# Editing a minibinder against the toxin RelE

The target was the addiction module toxin RelE from an Actinomycetota bacterium, or possibly one domain of it: MPSLIQYLEDFNGETPFIRWFFESLTQEEQDFVDFVLDGVLSSSGIDLLSGNWLKDLGDNLYQLRLRILGSDGRARILLRVFLTFFPNDEILIISGYCKLRNPGSANQKFEIDRAKQLLKQWKSKSDTMWNPT

The starting design was a 94-residue minibinder: MTNVQKFLDFMKKNPDDAFELKFKDGTKAFVQYYKDNKYPLAYQDENGEPAFKIVSRKELEDYLEKHKDDAKVKVIGSSGGGSSEDELEKFKLN

Predicted starting complex, target first:
Amino acid sequence: MPSLIQYLEDFNGETPFIRWFFESLTQEEQDFVDFVLDGVLSSSGIDLLSGNWLKDLGDNLYQLRLRILGSDGRARILLRVFLTFFPNDEILIISGYCKLRNPGSANQKFEIDRAKQLLKQWKSKSDTMWNPT
Amino acid sequence: MTNVQKFLDFMKKNPDDAFELKFKDGTKAFVQYYKDNKYPLAYQDENGEPAFKIVSRKELEDYLEKHKDDAKVKVIGSSGGGSSEDELEKFKLN
Repeated sequence: MPSLIQYLEDFNGETPFIRWFFESLTQEEQDFVDFVLDGVLSSSGIDLLSGNWLKDLGDNLYQLRLRILGSDGRARILLRVFLTFFPNDEILIISGYCKLRNPGSANQKFEIDRAKQLLKQWKSKSDTMWNPT
Repeated sequence: MTNVQKFLDFMKKNPDDAFELKFKDGTKAFVQYYKDNKYPLAYQDENGEPAFKIVSRKELEDYLEKHKDDAKVKVIGSSGGGSSEDELEKFKLN
């Protein structure tokens, strides 16, 4: 059964992943990411760890790793998408960045730390909605 | 018309559906129709590393012909969310 894909909303009601998605990606890249999220991630979920699609960052935080290749076989973009898994086959997409356009280990640590902060804030907002009893 | 060509036509008529290819070694690929005879293909290379590219119909046909005896097809999508094992027989590629 495919997982439901949801996108994290911050305290301002904005969706950081969606903003990045439209601001940072071309239409073709957007359609590729949609295919991966709705097709690959939704259908395979956590099993993607065994196929190197996901990296476990601890505390139920995962990084989806995507190489987009050009017609010449060279990588055109390296995407990183941060997400977490919930019971009941739901997946929360937190944030994303393009590694090739923002290289360096400091940028990756910043993006991981930001994803952790977004998830922490979301959990504090969502406790009454997610755990009503 | 070959079964691969029939499958390609089916994908083109159902752009909201994605299709999983499960190989005998347990690895997977995913394919869909996008537009303008372009097909997104997500696959795992020989090192198990995921890769994605958008391929032409001819490139996808060649890929499917290469793998037709090894792949089982599963429909993934909003309209095809029923018993996907019952639908696998529709898409025998060989």

All structures and outcomes here were predicted by a model, and experiments might show different effects on binding.

## The site

The target offered a helical face bearing Phe32, Phe35 and Val40, a loop carrying Trp53, and a strand running from Arg65 to Leu69. The binder's fourth strand paired with that strand, with binder Phe52 making backbone hydrogen bonds to target Arg67 and Leu69. Binder Phe30, Gln32, Pro40, Ala42 and Phe52 gathered around target Phe35.

Polar contacts accompanied this hydrophobic patch. Binder Tyr34 hydrogen-bonded to target Asp31, while binder Asp45 and Glu49 formed salt bridges with target Arg67 and Arg65, respectively.

Each step applied script-chosen edits to the binder that was the running best at the time.

## Step 1: Phe30Arg/Val31Tyr

Phe30Arg/Val31Tyr scored about level with the starting design and was not kept. On the binder's second strand, Phe30 had rested against target Phe35 and Val40; arginine instead reached target Asp47 and hydrogen-bonded to its backbone. Binder Val31 had grazed target Phe35, whereas tyrosine found no lasting partner. Elsewhere, some packing against target Glu28, Asp31 and Phe35 disappeared. The new polar contact may have offset these losses.

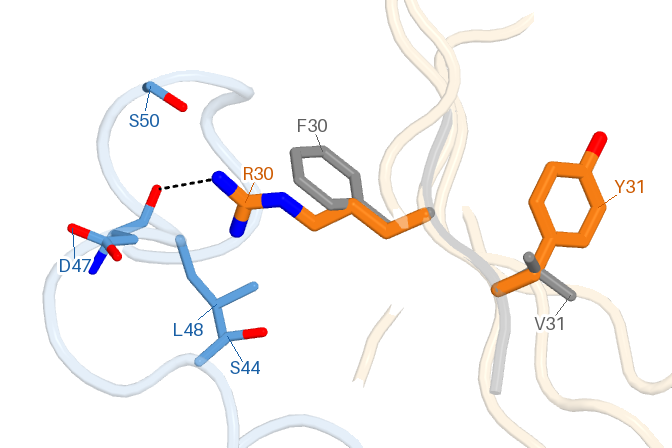
Phe30Arg/Val31Tyr near target Ser44, Asp47, Leu48 and Ser50, with the old binder laid onto the new pose, old side chains in gray, new ones in orange and target residues in blue. The close-ups each come from a single predicted structure, whose polar contacts are dashed; the text goes by what most predictions agree on, which may be fewer bonds.

## Step 2: Phe30Leu/Pro50Gln

Phe30Leu/Pro50Gln was inferior by the score. Binder Phe30 had covered target Phe35 and Val40, while Pro50, on the binder's fourth strand, had met target Asn52 and Trp53 and made a backbone hydrogen bond to Arg67. The edited binder could not be placed reliably. Losing the aromatic ring, proline's rigidity or both could have been responsible.

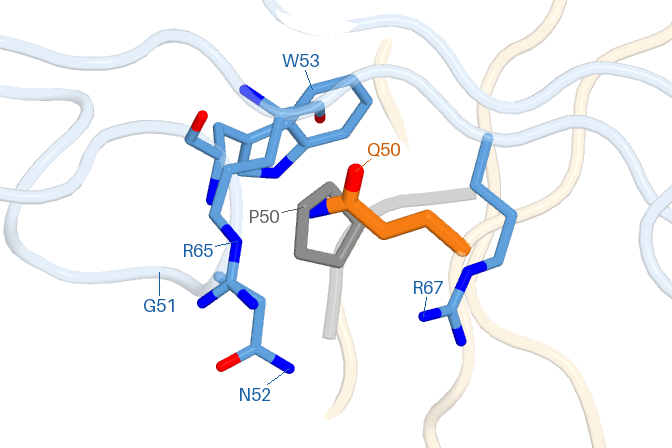
Pro50Gln with target Asn52, Trp53 and Arg67.

## Step 3: Val31Tyr/Phe52Thr

Val31Tyr/Phe52Thr left the score essentially unchanged and was set aside. Binder position 31 still only brushed target Phe35. Threonine at 52 gave up the ring's contact with target Phe35, but retained Phe32, Ile68 and the strand pairing. Backbone hydrogen bonds need no particular side chain, which may explain the tolerance.

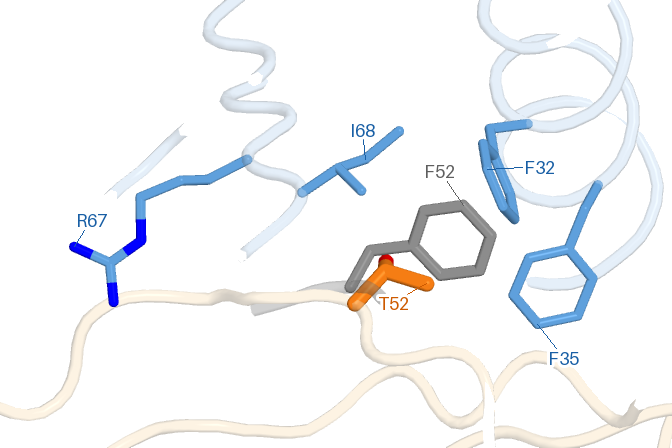
Phe52Thr among target Phe32, Phe35, Arg67 and Ile68.

## Step 4: Tyr34Leu/Tyr43Ile

Tyr34Leu/Tyr43Ile roughly tied with the running best and did not replace it. In a binder loop, Leu34 still touched target Asp31 but lacked tyrosine's hydrogen bond. On the third strand, binder Tyr43 had skimmed target Trp53 and Leu69, and isoleucine skimmed only Trp53. Binder Ile54 also lost target Glu28. The hydrogen bond thus appeared dispensable in this combination.

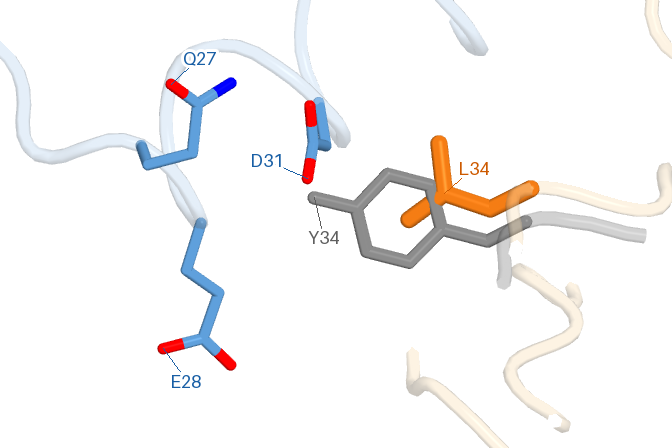
Tyr34Leu beside target Gln27, Glu28 and Asp31.

## Step 5: Ile76Met

With Ile76Met the score stayed about the same, so the starting design remained. On the binder's fifth strand, methionine lay against target Ser43 as isoleucine had. Binder Ala18 gained contact with target Phe35, without evident benefit.

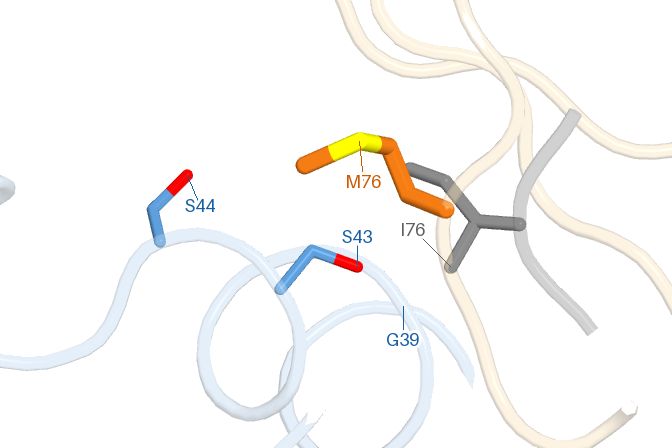
Ile76Met with target Gly39, Ser43 and Ser44.

## Step 6: Tyr43Trp

Tyr43Trp scored below the running best. Binder Tyr43 had made only glancing contact with target Trp53 and Leu69, and the variant had no dependable docking geometry. The contacts did not explain the drop, though the larger ring may have fitted poorly on the binder's own sheet.

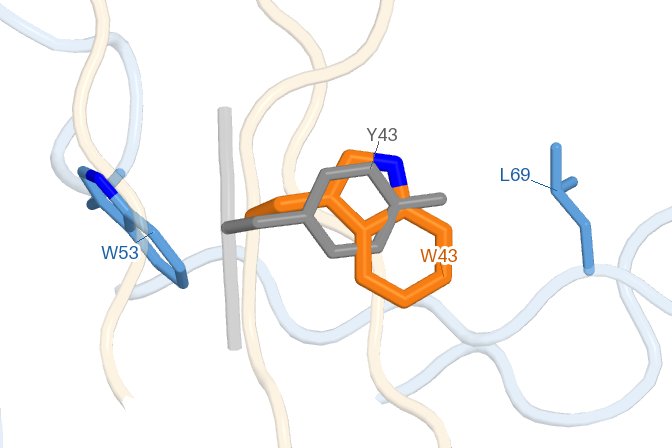
Tyr43Trp near target Trp53 and Leu69.

## Step 7: Ile76Val

Ile76Val scored above the starting design and became the running best. Valine touched the same helical residue, target Ser43, so no new partner accounted for the gain. It keeps isoleucine's strand-favoring beta branch with one carbon fewer. Since the longer methionine had brought no benefit, a compact side chain perhaps sat more comfortably against this helix.

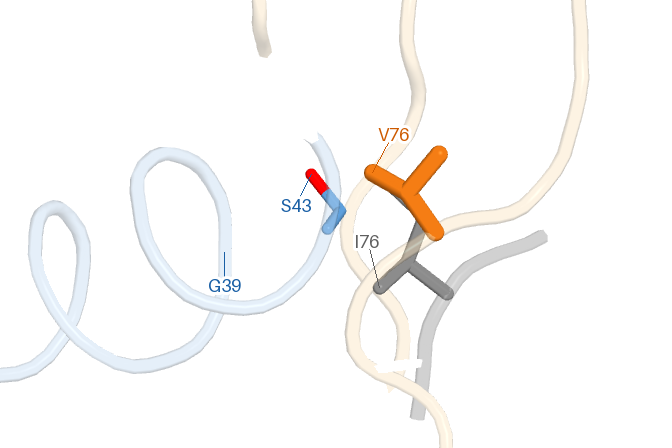
Ile76Val beside target Gly39 and Ser43.

## Step 8: Gln44Glu/Phe52His

By the score, Gln44Glu/Phe52His was inferior to the new running best. In that design, binder Gln44 on the third strand touched target Gly51 and Trp53 and hydrogen-bonded to the Gly51 backbone, while binder Phe52 now lay against target Val36, Trp53 and Leu66. The variant's placement was uncertain. Glutamate lacks glutamine's hydrogen-bond donor, and histidine brings polar ring atoms to a hydrophobic patch; either might have hurt.

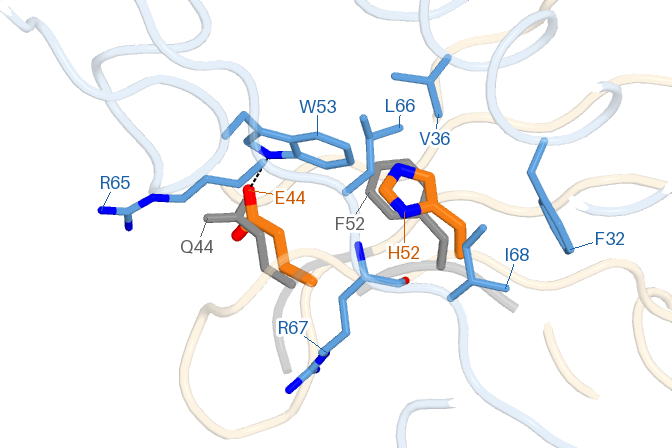
Gln44Glu/Phe52His with target Val36, Trp53, Leu66 and Arg67.

## Step 9: Glu20Arg/Tyr43Asn

Glu20Arg/Tyr43Asn scored far below the running best. Both binder positions had been peripheral, with first-strand Glu20 just reaching target Ser44, and binder Tyr43 grazing target Trp53 and Leu69. No trustworthy complex emerged. The charge reversal or asparagine's low strand preference may have disturbed the binder itself.

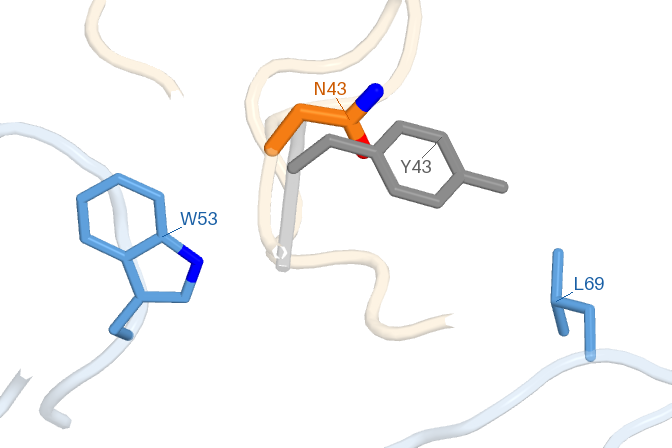
Tyr43Asn near target Trp53 and Leu69.

## Step 10: Lys53Trp/Val76Gln

Lys53Trp/Val76Gln proved greatly inferior by the score. Binder Lys53, on the fourth strand, had leaned on target Leu69, and binder Val76 on target Ser43. The new contacts could not be established. A bulky ring beside the paired strands or a longer polar side chain against the helix could have interfered.

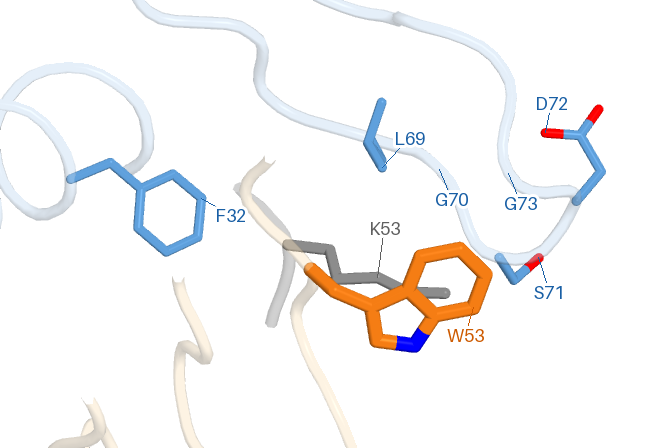
Lys53Trp with target Phe32 and the stretch from Leu69 to Gly73.

## Step 11: Asp45Glu

Asp45Glu scored on a par with the running best and was not carried forward. Either acid at this third-strand position formed a salt bridge with target Arg67. The long, flexible arginine could presumably accommodate the extra methylene group.

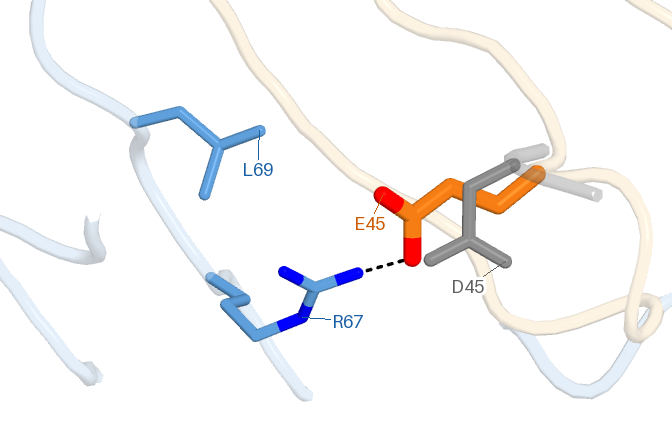
Asp45Glu beside target Arg67 and Leu69.

## Step 12: Phe30Trp/Phe52Tyr

Phe30Trp/Phe52Tyr scored far above the running best, and both edits were carried forward with Ile76Val. Binder Trp30 retained target Phe35, Val40 and Trp53 and extended to Leu48. Binder Tyr52 kept the strand pairing and target Val36, Trp53 and Leu66, while adding Phe32 and Ile68. Binder Pro50 also regained its backbone hydrogen bond to target Arg67.

The larger aromatics probably covered the hydrophobic surface between the target's helix and strand more completely, although this step could not divide the credit between them.

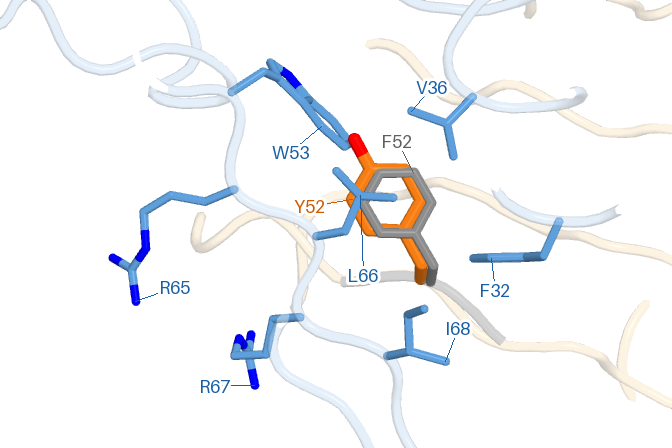
Phe52Tyr among target Phe32, Val36, Trp53, Leu66 and Ile68.

## Step 13: Ile54Leu/Gly77Lys

Ile54Leu/Gly77Lys was superior by the score and became the running best. On the fourth strand, binder Leu54 kept isoleucine's contact with target Glu28 but not Phe32. Neither residue at binder position 77 engaged the target steadily, and binder Gln44 lost its hydrogen bond to target Gly51. The contacts did not explain the gain; replacing a flexible glycine may have steadied the fifth strand.

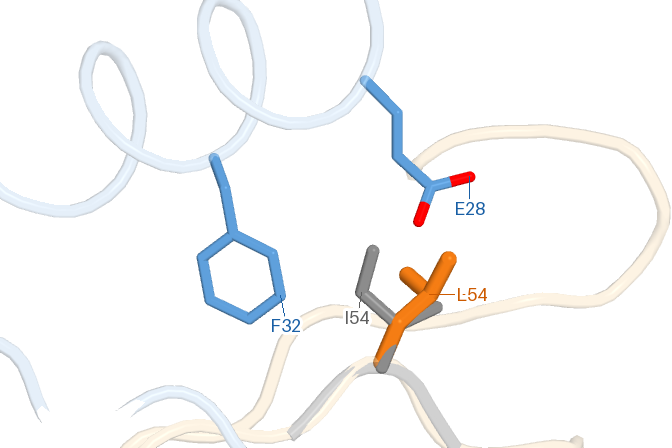
Ile54Leu beside target Glu28 and Phe32.

## Step 14: Ala51Lys

Ala51Lys put the score far below that of the running best. Binder Ala51 had nestled against target Leu69 from the fourth strand, whereas lysine brought a positive charge close to target Arg67. That arginine lost its salt bridge with binder Asp45 and its hydrogen bonds with the backbones of binder Pro50 and Tyr52. Repulsion probably disrupted both the charge pairing and part of the strand pairing.

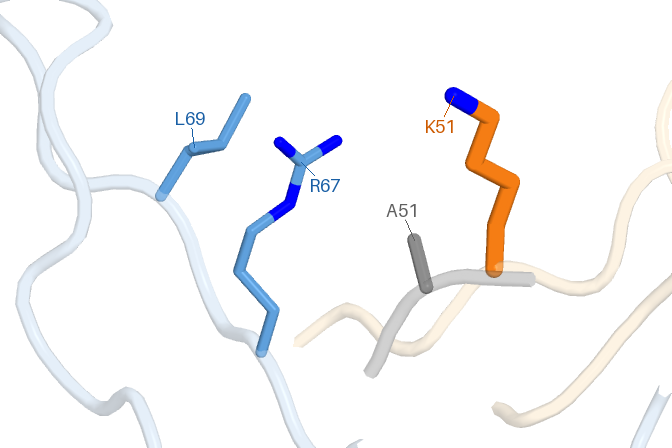
Ala51Lys with target Arg67 and Leu69.

## Step 15: Trp30Leu

The Trp30Leu variant was far inferior by the score. Binder Trp30 had spanned target Phe35, Val40, Leu48 and Trp53, and with leucine the model found no convincing arrangement. This single edit showed that position 30 mattered, plausibly because leucine could neither cover that broad surface nor make the alternative polar contact seen with arginine.

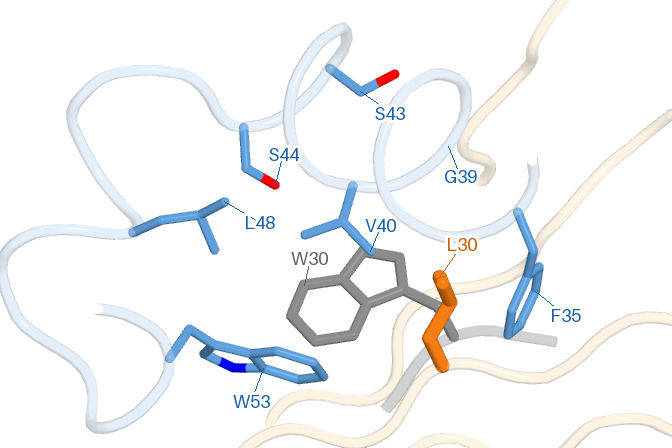
Trp30Leu among target Phe35, Val40, Leu48 and Trp53.

## Step 16: Tyr52Leu/Leu54Ile

Tyr52Leu/Leu54Ile scored about even with the running best, which stayed in place. Binder Leu52 preserved the strand pairing and target Phe32 and Ile68, but exchanged target Val36, Trp53 and Leu66 for Phe35. Binder position 54 switched from target Glu28 to Phe32. Binder Ala18 gained target Phe35, binder Tyr34 gained target Glu28 and Phe32, and binder Lys53 lost target Ser71. This redistributed packing may have compensated for the missing ring.

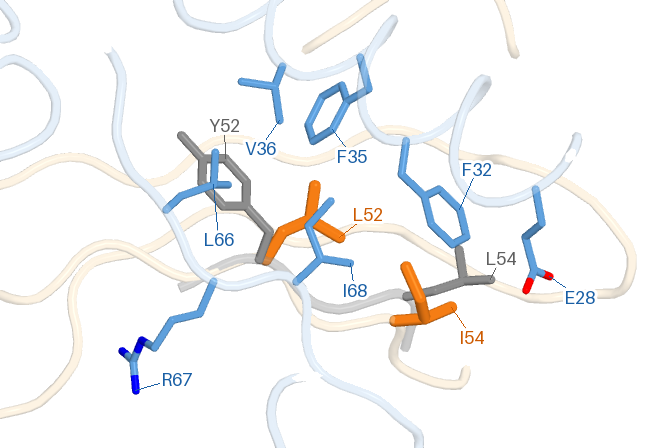
Tyr52Leu/Leu54Ile with target Glu28, Phe32, Phe35 and Ile68.

## Step 17: Leu54Thr

Leu54Thr scored below the running best. Binder Leu54 had rested on target Glu28, whereas threonine only brushed target Phe32, and binder Lys53 lost target Ser71. Being shorter and more polar than leucine or isoleucine, threonine probably filled this edge of the interface less well.

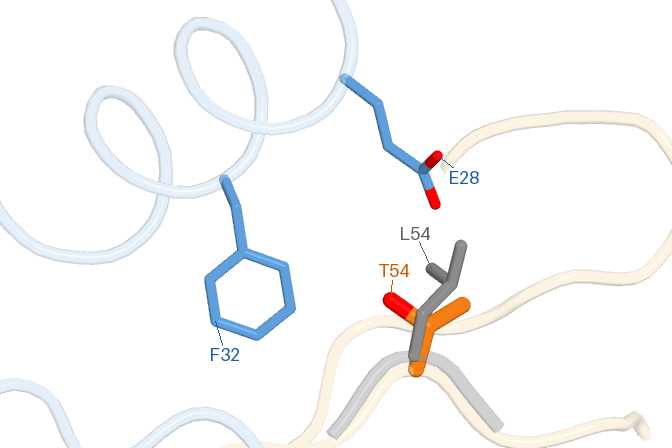
Leu54Thr near target Glu28 and Phe32.

## The resulting design

The overall best came from step 13, carried Phe30Trp/Phe52Tyr/Ile54Leu/Ile76Val/Gly77Lys, and scored far above the start, with a confidently predicted interface.

Its sequence was: MTNVQKFLDFMKKNPDDAFELKFKDGTKAWVQYYKDNKYPLAYQDENGEPAYKLVSRKELEDYLEKHKDDAKVKVVKSSGGGSSEDELEKFKLN

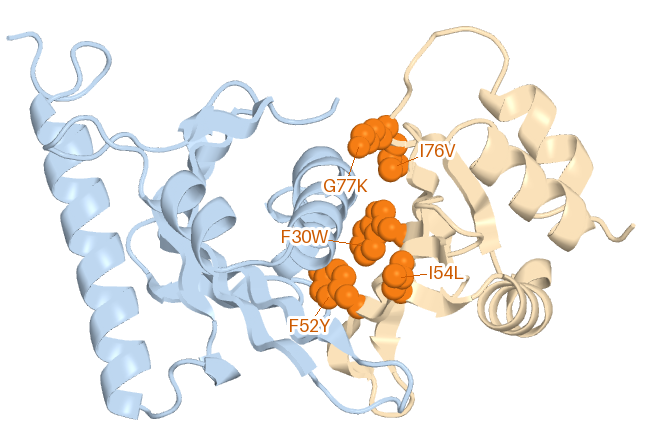
The whole final complex, with the target in pale blue, the binder in pale orange and side chains that differ from the start as orange spheres.

## What this target wanted from a binder

The predictions favored a binder that paired its fourth strand with target Arg67 and Leu69 and covered the neighboring hydrophobic surface. The clearest preference was for tryptophan over leucine at binder position 30, facing target Phe35, Val40, Leu48 and Trp53. Binder position 52 carried the strand pairing and packed broadly as tyrosine, although threonine and leucine were each tolerated in paired edits.

Around this center, the predictions favored a compact valine at binder position 76, a hydrophobic side chain of leucine's size at 54, and alanine over lysine at 51. Either acid served at binder position 45, opposite target Arg67. Binder Lys77 accompanied a gain, but its contribution was never isolated.

The changes to avoid were a positive charge near target Arg67, leucine at binder position 30, threonine at 54 and tryptophan at 43. Gln44Glu/Phe52His, Glu20Arg/Tyr43Asn, Lys53Trp/Val76Gln and Phe30Leu/Pro50Gln were also disfavored, though those steps judged only the pairs.